# Side-chain choices in a minibinder for a Leptospira thioesterase-like protein

The target was a thioesterase-like family protein from Leptospira, possibly a single domain of it. Its binding site comprised a β-strand available for pairing, the adjoining sheet face and nearby loops.

Target sequence: MNSQNLDLTHIEPIVLWSESDYRGQIHFPDSILVQTEFRTITNARYKIIQKLIRKSDSRVVCNSNSFCILFDSNRNRPWKQSVSLRAV

Starting 91-residue minibinder: SESVTKTVEINLALLNPKYVSDERGRVEYVLFFAQEVKLDLLGEGPKPEVSEERIERIAKRVAKALKEEGQKVDTEVIKKMVRQVLEQLAQ

Computed backbone of the complex, before any changes:
Amino acid sequence: MNSQNLDLTHIEPIVLWSESDYRGQIHFPDSILVQTEFRTITNARYKIIQKLIRKSDSRVVCNSNSFCILFDSNRNRPWKQSVSLRAV
Amino acid sequence: SESVTKTVEINLALLNPKYVSDERGRVEYVLFFAQEVKLDLLGEGPKPEVSEERIERIAKRVAKALKEEGQKVDTEVIKKMVRQVLEQLAQ
């Protein structure tokens, strides 16, 4: 449960691909509610699913998917440990 | 596989409209910002610490991503946005 001991200072996230569905405009001044789902796939691979919601009228303005890997910069290779959702 | 969902509010008043002039650019700014914050928080407990070192680290990554997209970067604005988001997550 308590995973605060993970040291990620040498772990670099790399976005391999992403796609976005633009459905509305962002107006100034306003606020955007950013709903983010972090989903692990395998050890160093995960997906980030985001929905941007315009606060003024609760309309979705963007949906996004990103596929990412965690890269170990000290070892110059993908990180070998599994990502736990306990921290997000 | 596991999943977790969190929602944060980003106040657009912190973005200078002169800095990001078109609507798609503003959407991309928010997307990259939110992505970089969540990526930094991998492995953190449910209430991450708000520290100047963390704010600086996240702001640097956001600035790099925005520069690579051809966007103008205002580091002090980015730091304010990062602090605002971290404070929401630390509640």

All structures and binding outcomes here were computed, and none was measured. The binder's first strand and flanking residues paired with target Asp30 to Thr40, while its first helix lay across the sheet. Each variant was made from the running best, initially the starting design, and compared with it.

## Leu12→Arg and Glu23→Thr

This pair of loop substitutions was predicted to bind more weakly. Binder Leu12 had rested against target Ile26, Asp30 and Ile32, and binder Glu23 had hydrogen-bonded to the Ile26 backbone. The variant had no reliable pose, leaving each substitution's effect unclear.

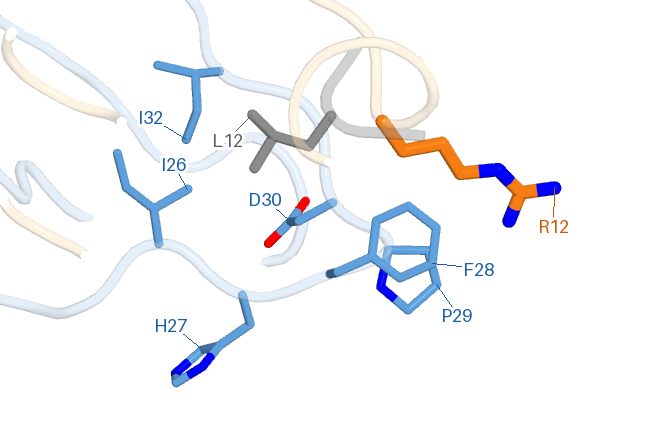
Leu12→Arg, with the old side chain gray, the new one orange and target residues, including Ile26, Asp30 and Ile32, blue. Throughout, dashed lines are the polar contacts of just the one model drawn; the discussion ignores those that don't recur across predictions.

## Ile10→Asp and Gly45→Tyr

Weaker binding was predicted. Binder strand residue Ile10 had contacted target Val34, whereas loop residue Gly45 only grazed target Ala87. Placing a charge beside valine may have been costly, but the paired change and an uncertain pose left that unproven.

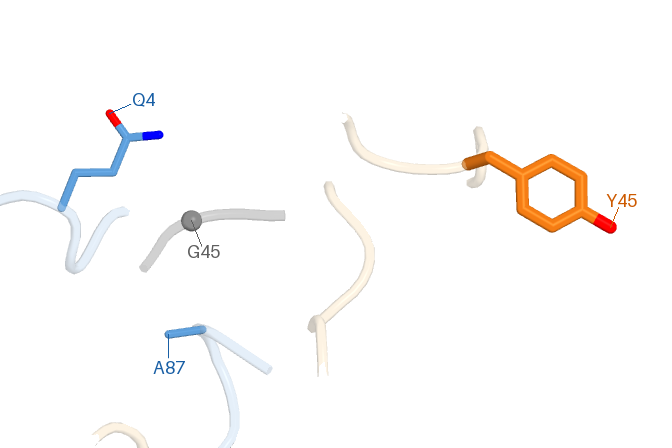
Gly45→Tyr, overlaid on the earlier pose, with target Gln4 and Ala87.

## Leu12→His

With histidine in this loop, the design was predicted to bind more weakly. No dependable pose emerged, though a polar ring plausibly suited target Ile26 and Ile32 less well than leucine had.

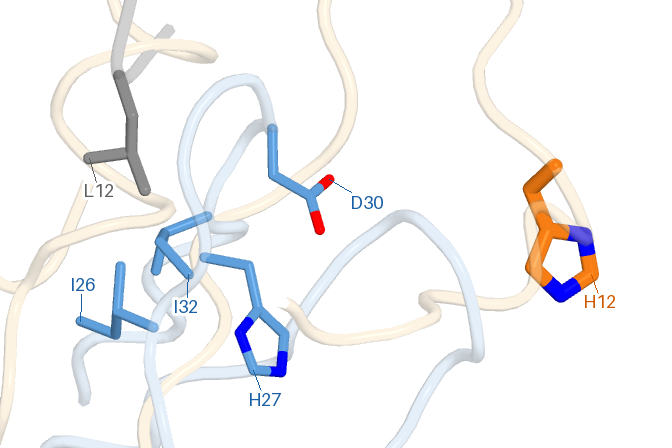
Leu12→His, overlaid on the earlier pose, with target Ile26, Asp30 and Ile32.

## Glu9→Leu and Ile10→Ser

These strand substitutions weakened predicted binding. They removed the charge behind binder Glu9's salt bridge to target Lys55 and the hydrophobic side chain against target Val34. Either loss could have mattered, and the variant's placement was uncertain.

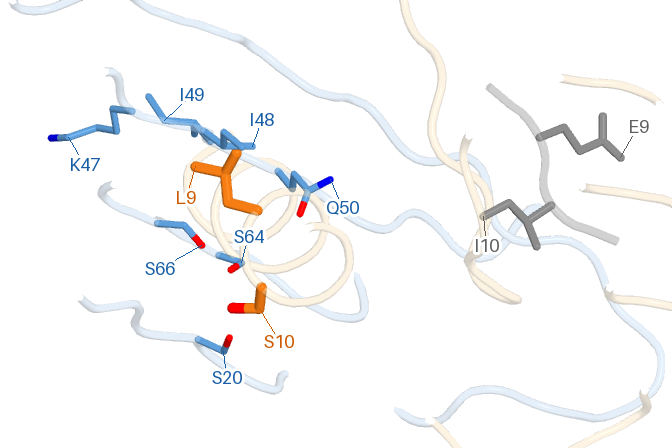
Glu9→Leu and Ile10→Ser, overlaid on the earlier pose, with target Ile48, Gln50 and Ser64.

## Leu42→Val

Predicted binding was essentially unchanged, and leucine was retained. In the binder helix, valine still met target Phe38 and Leu70 while exchanging Tyr46 for Val83, suggesting that this hydrophobic patch tolerated a smaller nonpolar residue.

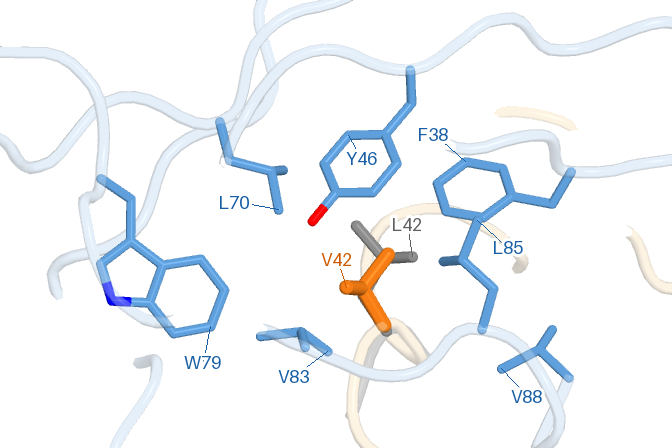
Leu42→Val with target Phe38, Tyr46, Leu70 and Val83.

## Pro46→Leu

This variant was predicted to bind more tightly and became the running best. The binder's loop proline had made no lasting target contact, and leucine merely brushed target Gln4, Leu6 and Ala87. Such faint contacts did not explain the gain.

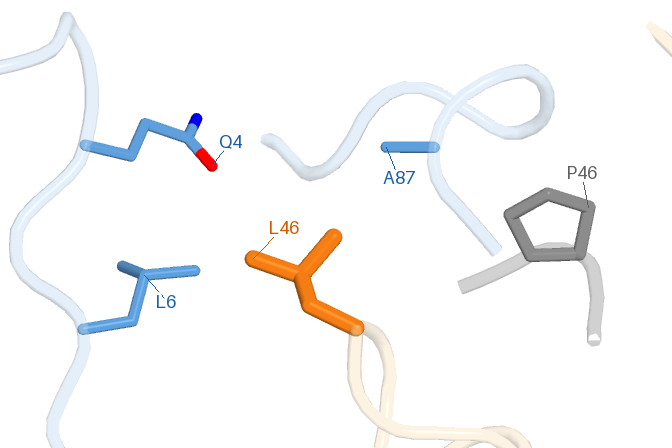
Pro46→Leu, with the old binder overlaid on the new pose, beside target Gln4, Leu6 and Ala87.

## Ala34→Ser

The serine variant was predicted to bind more weakly. Binder helix residue Ala34 had sat against target Val34, where a hydroxyl might have been buried unfavorably, although no trustworthy pose was available to check.

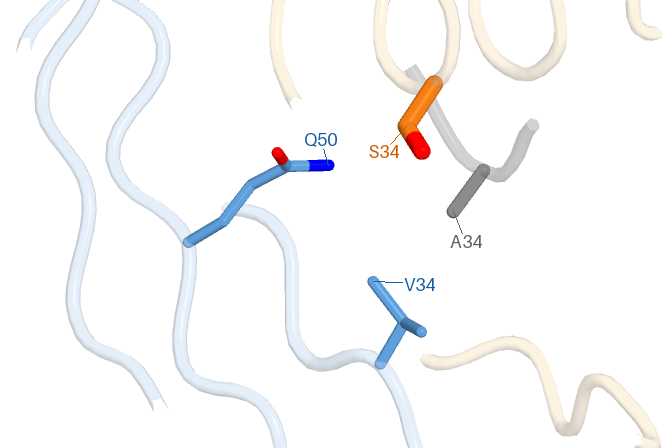
Ala34→Ser with target Val34 and Gln50.

## Ser3→Ile and Asn11→Ala

Predicted binding fell sharply. On the binder strand, Ser3 had hydrogen-bonded to target Glu37, while Asn11 hardly reached target Asp30 and Ser31. Losing the hydroxyl was a plausible cause, but it was not tested alone and the pose was unresolved.

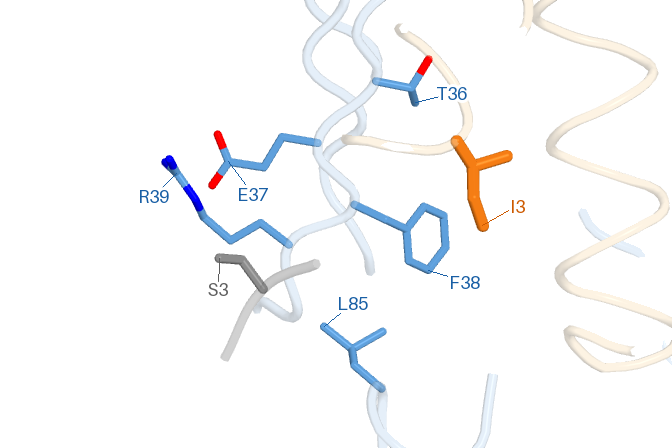
Ser3→Ile, overlaid on the earlier pose, with target Glu37 and Arg39.

## Glu23→Gly

The glycine variant was predicted to bind more tightly, and the substitution joined Leu46 in the running best. Glutamate had reached the target Ile26 backbone with its side chain, whereas glycine bonded backbone to backbone. Glycine's flexibility may have let the loop and adjoining helix settle better: binder Val27 gained contact with target Gln25 and Val61, and binder Leu31 with target Tyr22.

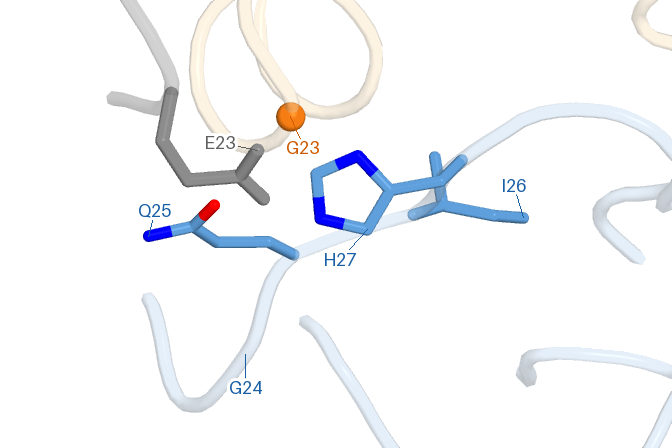
Glu23→Gly with target Gly24, Gln25, Ile26 and His27.

## Glu2→Lys

With this charge reversed, the design was predicted to bind far more weakly. Near the binder's N-terminus, Glu2 had leaned on target Leu85 and hydrogen-bonded to the backbone of Leu85 and Arg86. Lysine kept only the backbone pairing with target Thr40, probably because its side chain cannot accept hydrogen bonds as a carboxylate does.

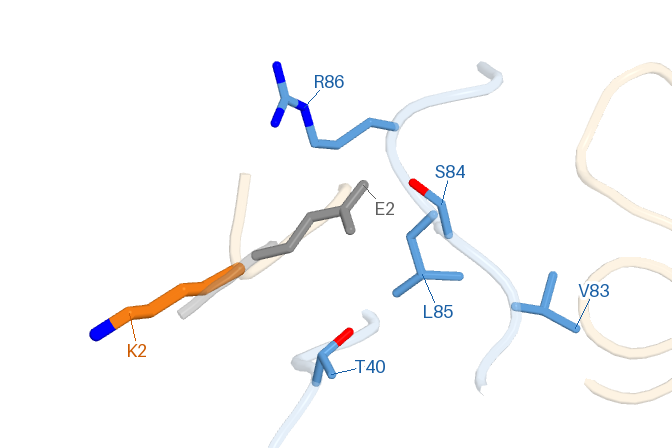
Glu2→Lys with target Thr40, Leu85 and Arg86.

## Glu28→Asp and Val30→Ala

Much weaker binding was predicted for these shorter helix residues. Binder Asp28 hydrogen-bonded to target Tyr22, but binder Leu31 lost contact with that tyrosine. Binder Ala30 still touched target Ile32 but no longer reached Leu52. Poorer hydrophobic packing was a likely cause, though neither substitution was isolated.

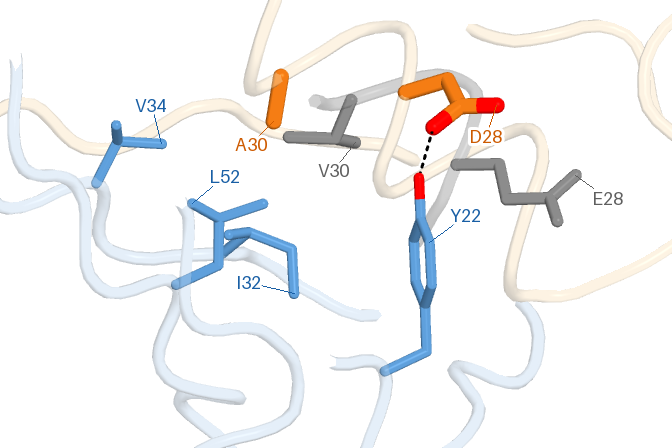
Glu28→Asp and Val30→Ala with target Tyr22, Ile32 and Leu52.

## Gly23→Asn

This loop variant was predicted to bind far more weakly. Asparagine's side chain bonded to the backbone of target Gly24 and Ile26, but the direct backbone pairing vanished, along with binder Val27's contacts to target Gln25 and Val61. Like glutamate, it may have kept the loop from settling closely.

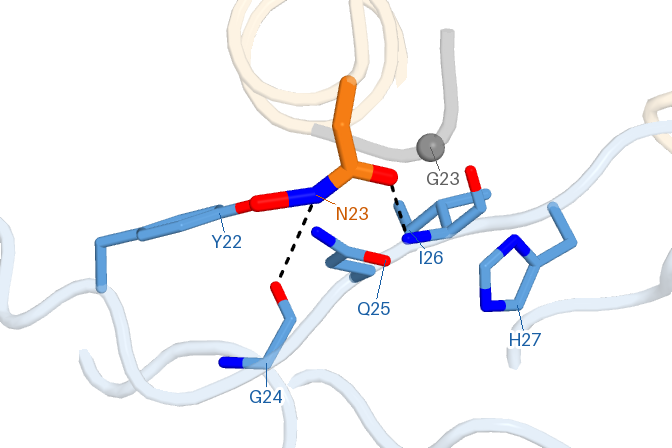
Gly23→Asn with target Gly24, Gln25 and Ile26.

## Glu2→Tyr

Tyrosine greatly weakened predicted binding. It kept the backbone pairing with target Thr40 and lay against that residue, but lost the bonds to target Leu85 and Arg86. Lysine had lost the same bonds, which pointed to the carboxylate as an anchor for the binder's N-terminus.

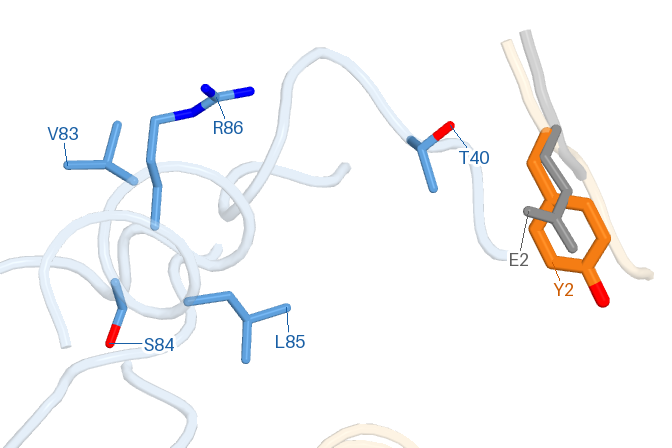
Glu2→Tyr with target Thr40, Leu85 and Arg86.

## Leu42→Asn and Glu44→Thr

Together, these helix substitutions gave a design predicted to bind more weakly. Binder Asn42 contacted target Phe38 and Tyr46 but lost Leu70, while position 44 only skimmed target Leu8 before and after. Since valine had been tolerated at 42, polarity in that hydrophobic patch was the likelier, though unconfirmed, cause.

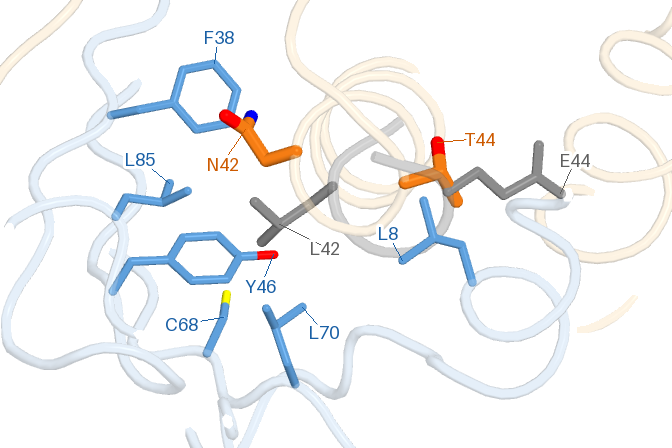
Leu42→Asn and Glu44→Thr with target Leu8, Phe38, Tyr46 and Leu70.

## Glu28→Asn

Binding was predicted to weaken. Asparagine added a hydrogen bond from the helix to target Tyr22, yet binder Leu31 lost that tyrosine and binder Gly23 lost its bond to target Ile26. As with aspartate, a shorter side chain may have bonded at the expense of neighboring contacts.

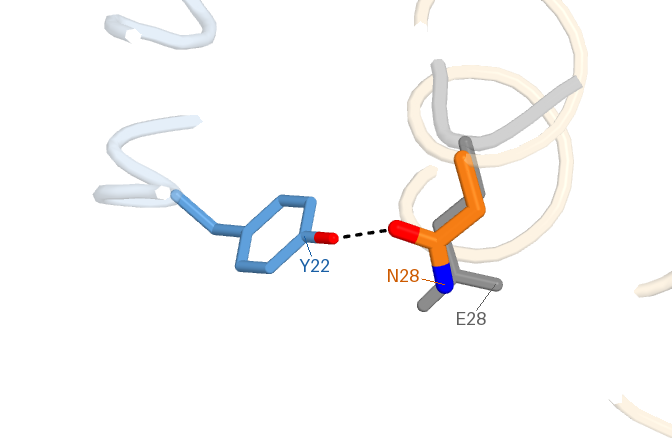
Glu28→Asn with target Tyr22.

## Leu12→Thr

The threonine variant was predicted to bind more weakly. This loop residue added a hydrogen bond to the target Asp30 backbone and touched Ser31 and Ile32, but gave up Phe28. Alongside the histidine result, this suggested a preference for leucine's nonpolar bulk.

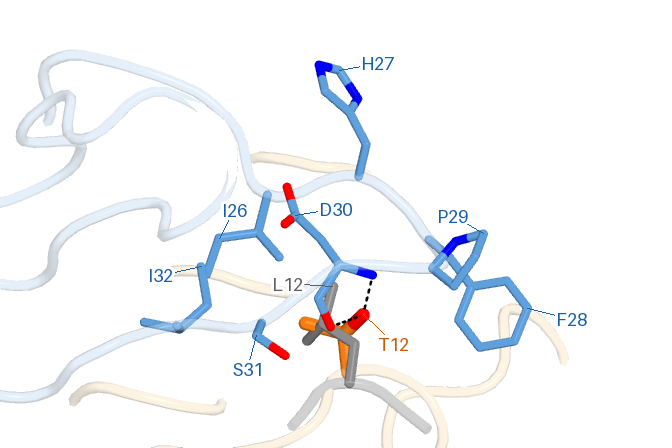
Leu12→Thr with target Ile26, Phe28, Asp30 and Ile32.

## Gln35→Tyr

Weaker binding was computed for this helix substitution. Glutamine's hydrogen bond to target Ser64 gave way to contact with target Val15, and binder Lys38 lost target Thr36. The ring was perhaps too bulky for this polar spot.

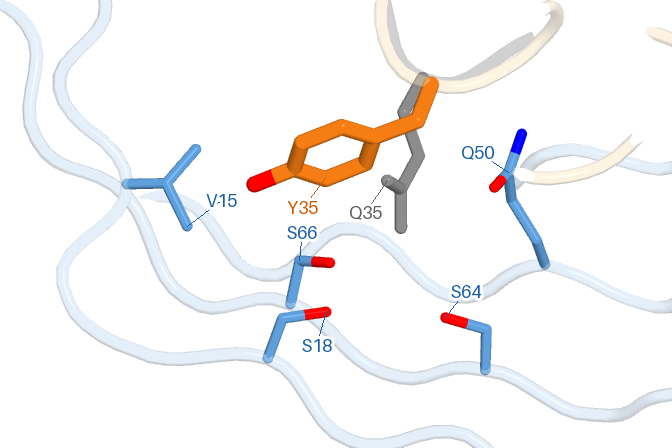
Gln35→Tyr with target Val15, Ser64 and Ser66.

## Val8→Phe and Arg26→Leu

This variant was predicted to bind far more tightly, and both substitutions entered the running best. On the binder strand, Phe8 preserved the backbone pairing with target Val34 and added packing against it. In the helix, Leu26 gave up arginine's hydrogen bond to target Ile26 but still lay against Ile26 and Phe28. Both plausibly matched nonpolar surfaces better, but their contributions could not be separated.

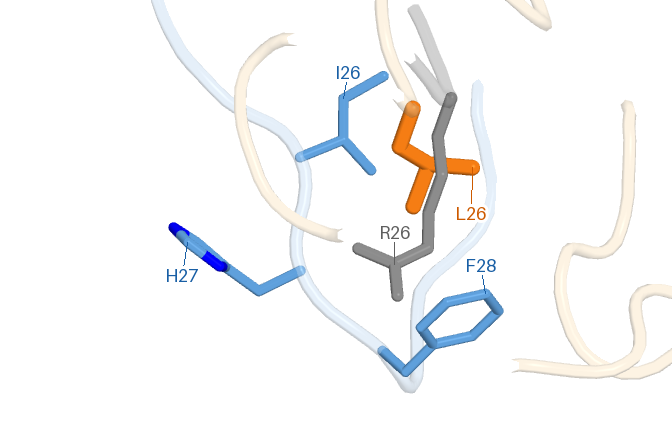
Arg26→Leu with target Ile26, His27 and Phe28.

## Val8→Phe, Glu23→Gly, Arg26→Leu and Pro46→Leu combined

The overall best design carried these four substitutions and was predicted to bind far more tightly than the start. In its confidently modelled interface, binder Leu46 now rested on target Phe38 and Leu85.

Final sequence: SESVTKTFEINLALLNPKYVSDGRGLVEYVLFFAQEVKLDLLGEGLKPEVSEERIERIAKRVAKALKEEGQKVDTEVIKKMVRQVLEQLAQ

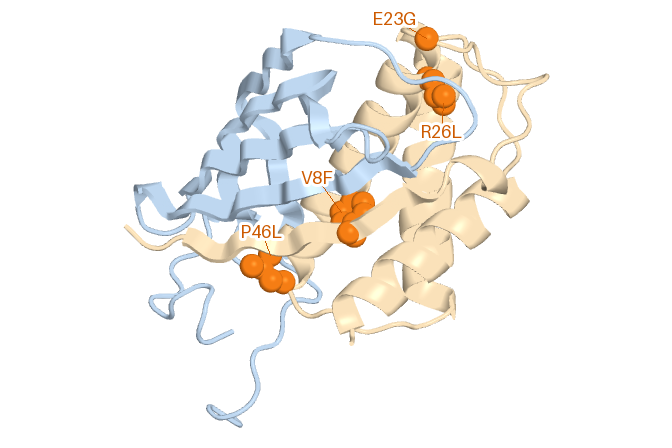
The final complex, with the target pale blue, the binder pale orange and side chains differing from the start as orange spheres.

## What the predictions favored

The predictions favored a binder strand paired along target Asp30 to Thr40, with glutamate at position 2 reaching the target backbone at Leu85 and leucine at position 12 near target Phe28 and Ile32. Paired substitutions gave less direct support for binder Ser3 and Glu9 as polar partners, and for Phe8 and Ile10 covering target Val34.

At the entrance to the helix, glycine was preferred at binder position 23. Along the helix, the favored pattern was alanine at 34, leucine or valine at 42, and probably nonpolar residues such as Leu26 and Val30. Binder Glu28 and Gln35 suited target Tyr22 and Ser64, respectively.

The predictions argued against polar groups at the hydrophobic positions, losing the carboxylate at 2, adding a side chain at 23, shortening 28 or placing a bulky ring at 35. Extra side-chain hydrogen bonds did not appear to compensate for lost packing or backbone pairing.